# Mutating a minibinder against a beta-lactamase hydrolase-like protein

The starting design is a 68-residue minibinder that lays two helices across a beta-lactamase hydrolase-like protein from Pacificibacter.

Target sequence: MQVRRINGMFSIANQVEAQNIESLVHAGYKTLICNRPDGETGDFDAFAKIAEMAKRYGIKAVYLPIEAVGASPEDQNAFDELILDCPKPIVAYCRSGTRPATLWTMFDVKHNGSHRKGLERRVDAMQRGALSVQHNASMAYAASFNPPKSTATRYSSNGLHRKSA

Starting binder: MKLTEEEKKKLEKVLEDSLEEPRKIFKEQKEEAREQGKSTKKVEKRHKREMKQFVKRFEKNVEKLENE

Predicted starting complex, target first:
Amino acid sequence: MQVRRINGMFSIANQVEAQNIESLVHAGYKTLICNRPDGETGDFDAFAKIAEMAKRYGIKAVYLPIEAVGASPEDQNAFDELILDCPKPIVAYCRSGTRPATLWTMFDVKHNGSHRKGLERRVDAMQRGALSVQHNASMAYAASFNPPKSTATRYSSNGLHRKSA
Amino acid sequence: MKLTEEEKKKLEKVLEDSLEEPRKIFKEQKEEAREQGKSTKKVEKRHKREMKQFVKRFEKNVEKLENE
Repeated sequence: MQVRRINGMFSIANQVEAQNIESLVHAGYKTLICNRPDGETGDFDAFAKIAEMAKRYGIKAVYLPIEAVGASPEDQNAFDELILDCPKPIVAYCRSGTRPATLWTMFDVKHNGSHRKGLERRVDAMQRGALSVQHNASMAYAASFNPPKSTATRYSSNGLHRKSA
Repeated sequence: MKLTEEEKKKLEKVLEDSLEEPRKIFKEQKEEAREQGKSTKKVEKRHKREMKQFVKRFEKNVEKLENE
């Protein structure tokens, strides 16, 4: 089993077997996504065996099989929902790791594109409001100057605001 | 959504990288057929069909992304 970290929340792997589940839990992964269909050519543990071992070690296991012909739009939507909703960090696997890598790249482009579009709309609205560039910059600076970034100790200490929810 | 040139290049690269797995599987399936003394024609026909469908599905996902 070879695991490649993409970023702080998502990793890809080649084939995962039941004997690998303990190592993934010890590495801190909270969710395991299987992108390899059980009926695919090769000798590997079926998802039912992976899911049983995952339950034993307390890692969430999700079956999202991607056929050799690639992900449908529905497959991509399901993957995107898993990335947004499942406990992090996530590791996803198939035979070689290529299927989750492709799914992730599509998700990442979509997520970054949606964020960019939101920023463009905010800038456009500020300009239409006939406000001076300096006035708008002062408002944006004040917002960015007061971000929760100075609260790193709060969330690193398990954050009081997280517990009070 | 209009994709940037950097985003387009990233998607093209992942498509190219994605095609390496089915190509490797295809080479293995051809070799297996040859070792058994069988024709590779069924494997070749299936591979050609699957690659066309792979690219079509990838393009559909990109088109959907562009329409958001």

The binder's L11, V14, F58, V62 and L65 cover a helical patch formed by target T102, T105, M106 and V109. Helix 1 also offers acidic side chains to target R95, R99 and R116, while helix 2 follows the target loop from V69 to S72. All structures and mutation effects here are computed predictions, not measurements.

Each variant is compared with the parent sequence, meaning the best design so far.

## L11T

Binder L11, in helix 1, rests against target M106 and V109. By your best estimate, does L11T strengthen, weaken or preserve predicted binding?

Prediction: Weakens it greatly, by this estimate. Threonine hardly reaches either residue, the binder shifts, and its K2 and E7 lose their bonds to target R116. A short, polar side chain seems a poor match for this hydrophobic patch.

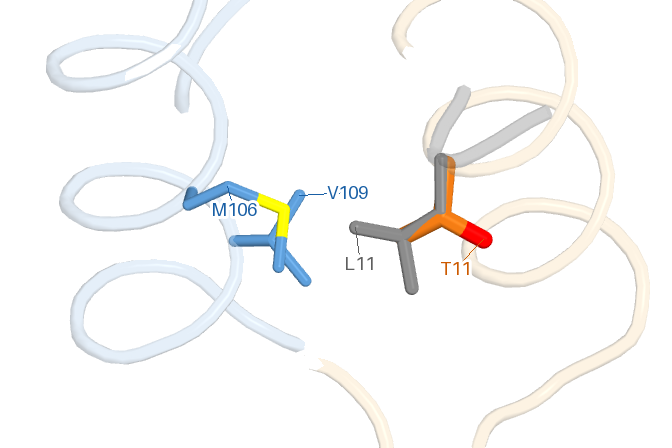
L11T beside target M106 and V109, with the old side chain overlaid in gray, the new one in orange and target residues in blue. Here and below, any dashes link polar atoms that lie close in one sampled model; only those that persist from model to model count as bonds in the text.

## K2P

Binder K2, in the N-terminal loop, hydrogen-bonds through its backbone to target R116. Would K2P tighten or loosen the modelled grip?

Prediction: Loosen it. Proline makes no lasting contact, the pose moves, and binder M1 leaves target G113. Proline restricts the backbone and lacks an amide hydrogen, either of which could cost the bond.

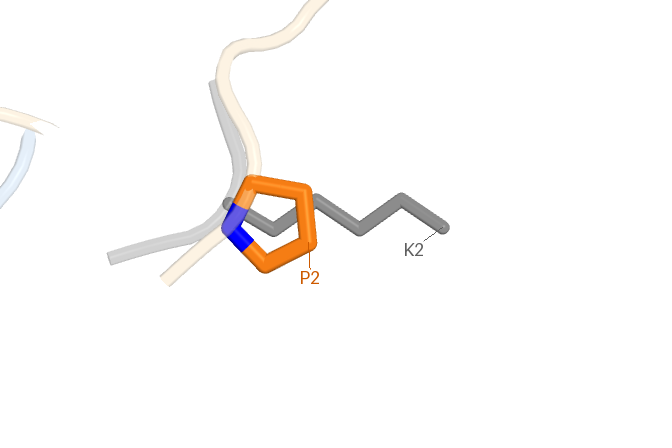
K2P, with no target residue near enough to draw.

## Q53W

Binder Q53, in helix 2, lies against target V69. How would you describe the expected impact of Q53W on binding?

Prediction: Strongly negative, most likely. Tryptophan only grazes V69, and the binder's ends lose their bonds to target R116 and K117. The ring may be too bulky here, though the local contacts do not explain those distant losses.

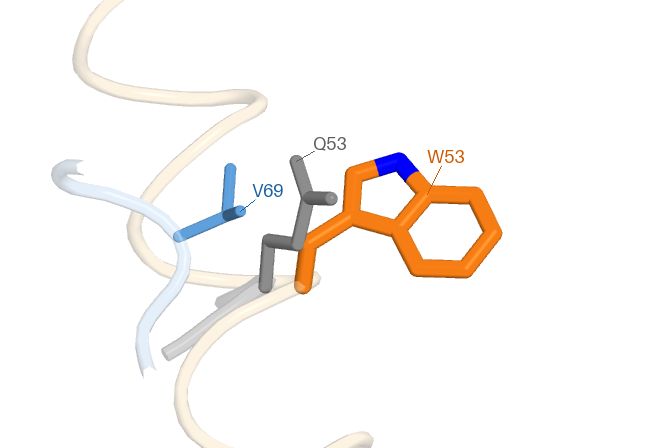
Q53W beside target V69.

## L3F

Binder L3, in the N-terminal loop, just brushes target V109 and R116. Do you estimate that L3F strengthens, weakens or preserves binding?

Prediction: Weakens it sharply. Phenylalanine settles on V109, but binder M1, K2 and N61 lose contact with target G113, R116 and M106, respectively. Making room for the ring may cost more than it earns.

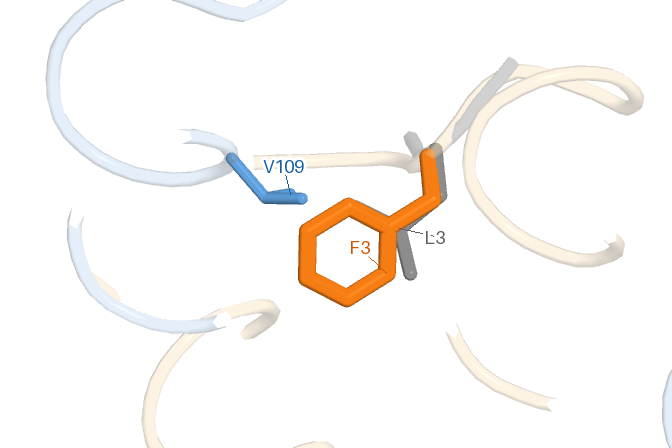
L3F beside target V109, with the parent overlaid on the new pose.

## K10N

Binder K10, in helix 1, makes faint contact with target T105 and D108. Would K10N tighten or loosen the predicted grip?

Prediction: Loosen it. Asparagine skims only T105 and the binder shifts. Binder K24 and E28 gain contacts, but E7 parts from target V109 and R116. Lysine's positive charge near D108 may help position this end of the helix.

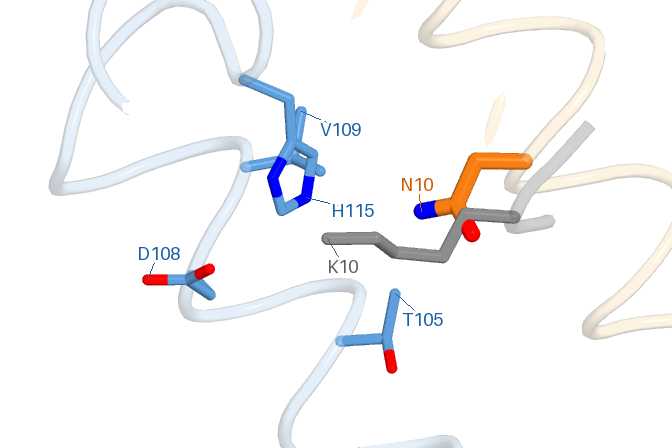
K10N with target T105, D108, V109 and H115.

## D17I

Binder D17, in helix 1, scarcely meets target T98. How would you describe the computed impact of D17I on binding?

Prediction: Negligible, most likely. Isoleucine touches T98 just as lightly. Binder E28 reaches target T41, and binder K24 meets the similarly charged target R95. Position 17 appears peripheral, and the parent sequence stays unchanged.

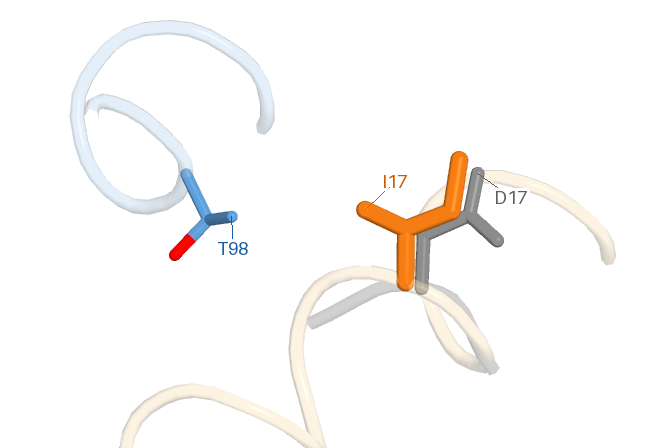
D17I beside target T98.

## L11F

Binder L11 sits on target M106 and V109. What is your estimate: does L11F strengthen, weaken or preserve binding?

Prediction: Weakens it, by this estimate. The ring keeps both partners and adds target T105, so contacts alone do not explain the decline. Taken with L11T, this suggests that the site prefers leucine's size and shape as well as its hydrophobicity.

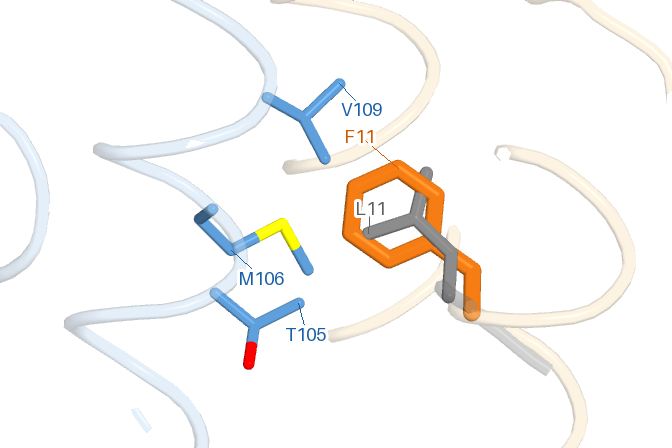
L11F with target T105, M106 and V109.

## K60W

Binder K60, in helix 2, leans on target P73. Would K60W be expected to tighten or loosen the grip?

Prediction: Loosen it. Tryptophan still meets P73, but the pose changes and binder E21 no longer packs against target T98. The rigid ring may displace the binder where a flexible lysine can adapt.

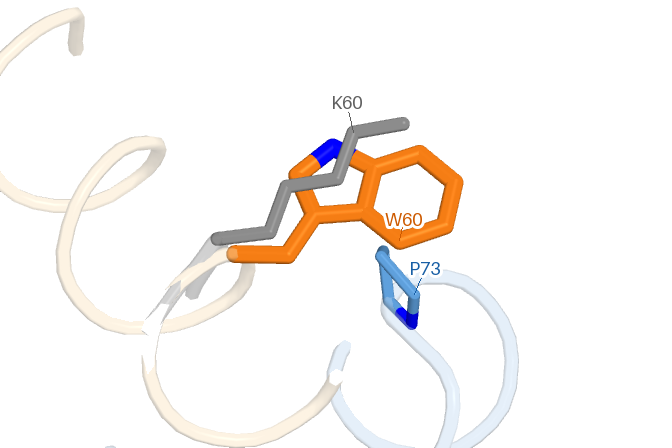
K60W beside target P73, with the parent overlaid on the new pose.

## S18Y

Binder S18, in helix 1, lightly touches target T98 and T102. How would you describe the predicted impact of S18Y on binding?

Prediction: Very negative, most likely. The binder can no longer be placed reliably, so its contacts are unknown. Serine may occupy a gap too narrow for an aromatic ring.

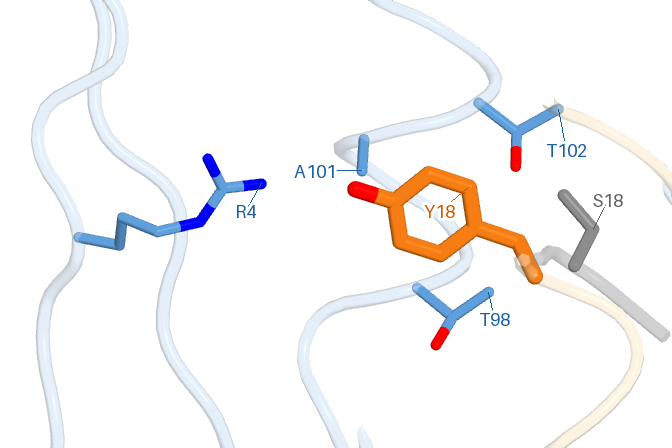
S18Y laid onto the parent's pose, with target R4, T98, A101 and T102.

## N61V

Binder N61, in helix 2, hydrogen-bonds to the backbone of target A71 and rests on target M106. Would you estimate that N61V strengthens, weakens or preserves binding?

Prediction: Weakens it severely, and no trustworthy arrangement of the complex emerges. Valine's side chain cannot form hydrogen bonds and is less suited to helices than leucine or alanine, but the missing link to A71 is the likelier cause.

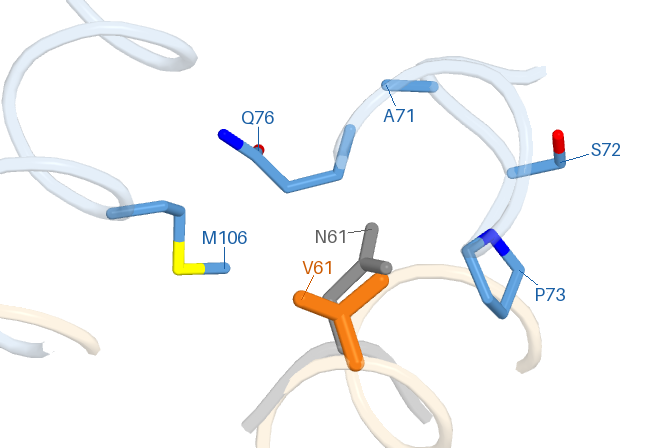
N61V with target A71, S72, P73, Q76 and M106.

## S18L

Binder S18 sits just within reach of target T98 and T102. Would S18L tighten or loosen the computed grip?

Prediction: Loosen it greatly. As with tyrosine, the binder's placement becomes uncertain. Leucine generally suits helices, so crowding against the target is a more plausible cause than damage to the helix.

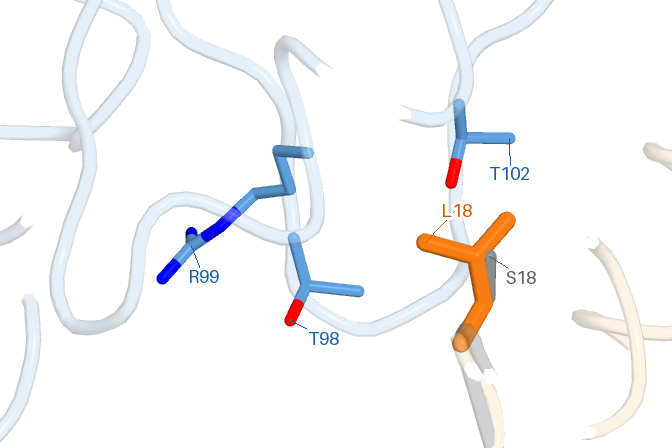
S18L laid onto the parent's pose, with target T98, R99 and T102.

## N61H

Binder N61 spans the target's A71 backbone and M106. What impact on binding would you expect from N61H?

Prediction: Negative, most likely. Histidine keeps both interactions and adds target P73, but binder K60, V62 and E21 lose their packing against target P73, M106 and T98, respectively. The retained hydrogen bond may limit the harm, while the larger ring seems to unsettle its neighbours.

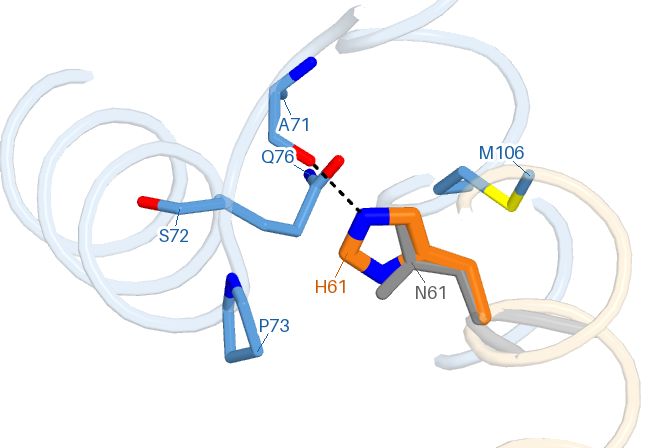
N61H with target A71, S72, P73, Q76 and M106, the parent overlaid on the new pose.

## L65I

Binder L65, late in helix 2, contacts target V109 and K110. Could you estimate whether L65I strengthens, weakens or preserves binding?

Prediction: Strengthens it, by this estimate. Isoleucine keeps both partners and also reaches target M106, although binder E21 loses its packing against target T98. Branching nearer the backbone probably fits the hydrophobic patch better. L65I joins the parent sequence.

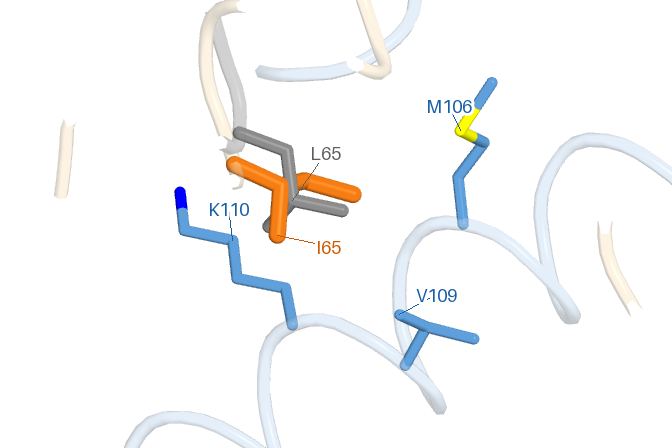
L65I with target M106, V109 and K110.

## S18E

In the L65I parent, binder S18 still only brushes target T98 and T102. Would S18E tighten or loosen the modelled grip?

Prediction: Loosen it. Glutamate lies against target T98 and R99 and hydrogen-bonds to T102. However, binder E21 loses its hydrogen bond to T98 and switches from R99 to target R95, whose salt bridge with binder E28 breaks. Again, a larger residue here seems disruptive.

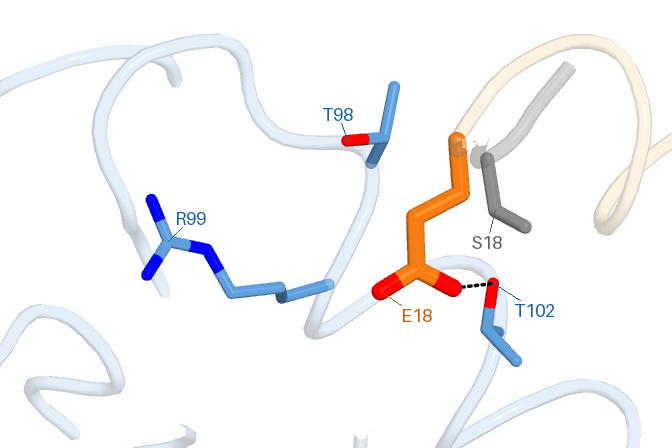
S18E with target T98, R99 and T102.

## E7Q

Binder E7, early in helix 1, touches target V109 and forms a salt bridge with target R116. How would you describe the expected impact of E7Q on binding?

Prediction: Negative, most likely. Glutamine keeps V109 but loses the bridge. The pose shifts, and binder K2 and E68 lose their backbone bonds to target R116 and K117. Since the side chains are similar in size, charge probably makes the difference.

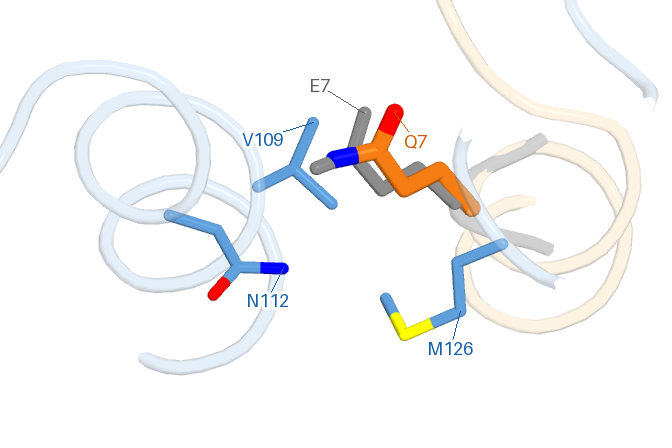
E7Q with target V109, N112 and M126, the parent overlaid on the new pose.

## N61S

Binder N61 bonds to the target's A71 backbone while touching M106. By your estimate, does N61S strengthen, weaken or preserve binding?

Prediction: Weakens it greatly. Serine keeps M106 but loses the A71 bond, and binder I65 leaves target V109. A new hydrogen bond from binder S18 to target T102 does not compensate. Although polar, serine is probably too short to reach the loop.

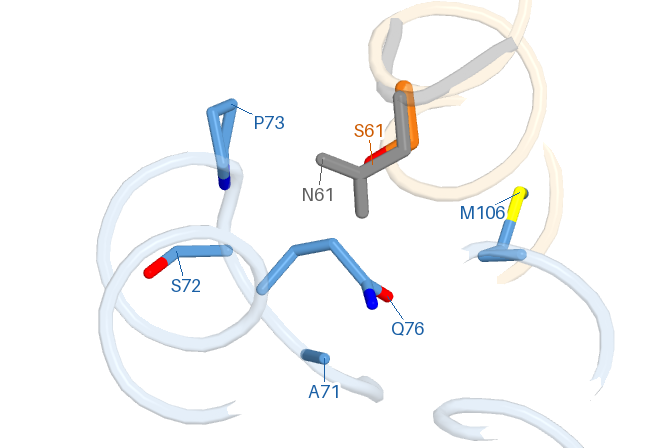
N61S with target A71, S72, P73, Q76 and M106.

## V62F

Binder V62, in helix 2, sits against target M106. Would V62F tighten or loosen the predicted grip?

Prediction: Loosen it greatly. Phenylalanine hardly meets M106. Despite gains at binder M1 and S18, binder K64, I65 and E68 lose interactions with target N77, V109 and K117, respectively. The ring may push the end of the helix out of place.

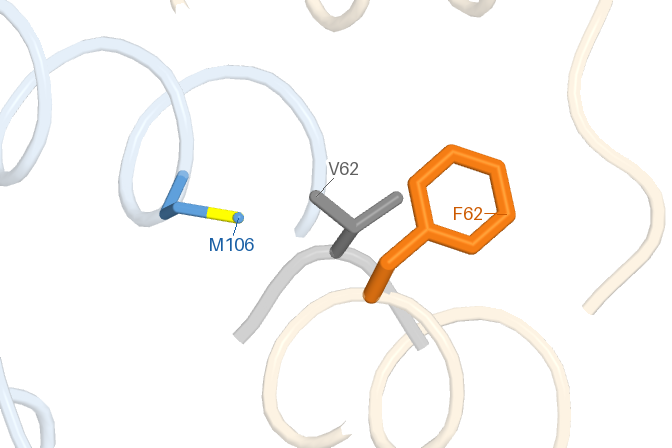
V62F beside target M106.

## E21D

Binder E21, in helix 1, hydrogen-bonds to target S96 and T98 and pairs with target R99, but lies near the similarly charged target E40. How would you describe the computed impact of E21D on binding?

Prediction: Positive, most likely. Aspartate keeps the R99 salt bridge and S96 bond, adds a bond to the S96 backbone, and rests on target R95. It drops the T98 bond and no longer sits close to E40. Binder E28 gains a hydrogen bond to target T41, while binder K24 approaches the like-charged R95 and binder K64 loses target N77. The shorter acid probably fits this loop with less repulsion. E21D joins L65I in the parent sequence.

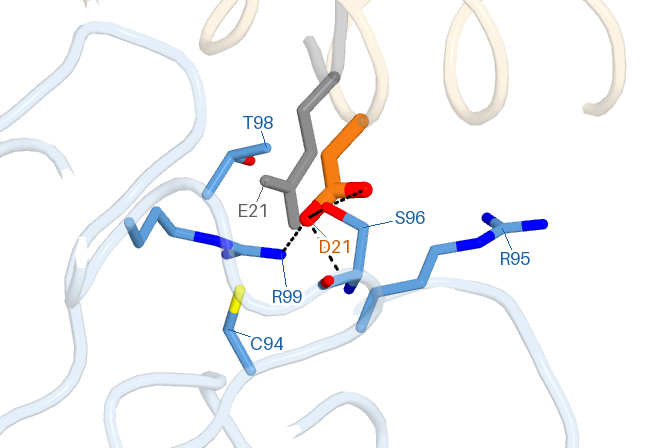
E21D with target C94, R95, S96, T98 and R99.

## I25M

Binder I25, in helix 1, lies against target E40. Do you estimate that I25M strengthens, weakens or preserves binding?

Prediction: Preserves it, by this estimate. Methionine keeps that contact, and the charges of binder K24 and target R95 separate without evident benefit. Either nonpolar side chain seems to serve, and the parent sequence keeps I25.

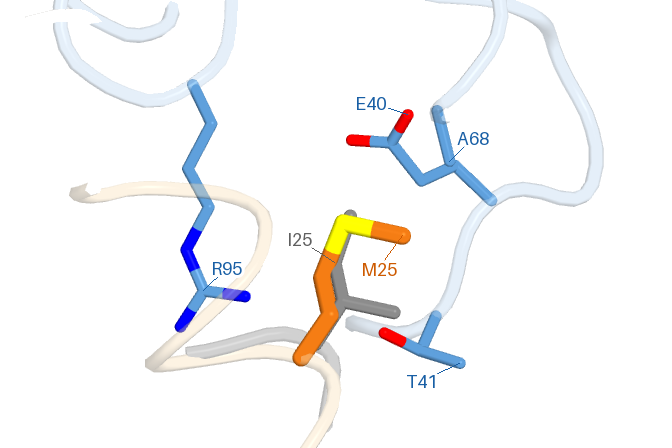
I25M with target E40, T41, A68 and R95.

## What the target wants from a binder

The best design is E21D/L65I, which has a confidently modelled interface and is predicted to bind far better than the starting design.

Final binder: MKLTEEEKKKLEKVLEDSLEDPRKIFKEQKEEAREQGKSTKKVEKRHKREMKQFVKRFEKNVEKIENE

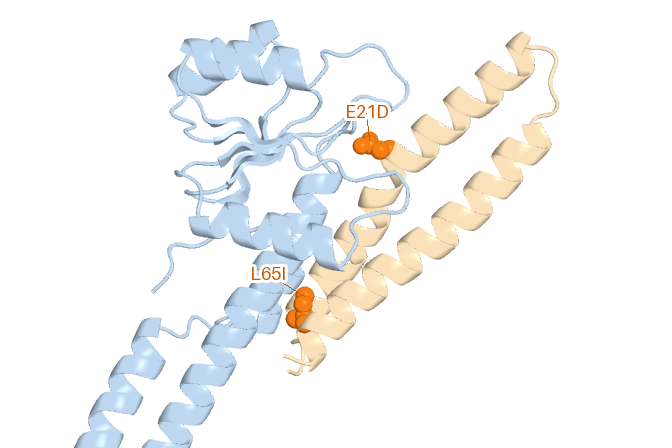
The final complex, with the target in pale blue, the binder in pale orange and the E21D/L65I side chains as orange spheres.

The predictions favor closely fitted hydrophobic side chains over target M106 and V109: leucine at binder position 11, valine at 62 and isoleucine at 65. Binder V14 and F58 extend this patch, and F54 and R57 contact the target's V69 loop, but these positions are untested.

Around that core, they favor polar groups with a particular reach and charge. Binder N61 bonds to the target's A71 backbone, the short acid D21 engages target S96 and R99, and E7 joins the K2 backbone in holding target R116. Lysine is preferred to asparagine at binder position 10, and the small S18 to every larger replacement tried. Positions 17 and 25 each tolerate the one mutation tested.

The predictions argue against proline at binder position 2, neutralizing E7, enlarging S18, replacing N61, and placing the tested aromatic rings at 3, 11, 53, 60 or 62. Extra local contacts can accompany weaker predicted binding, and both gains here come from keeping a side chain's chemistry while adjusting its length or shape.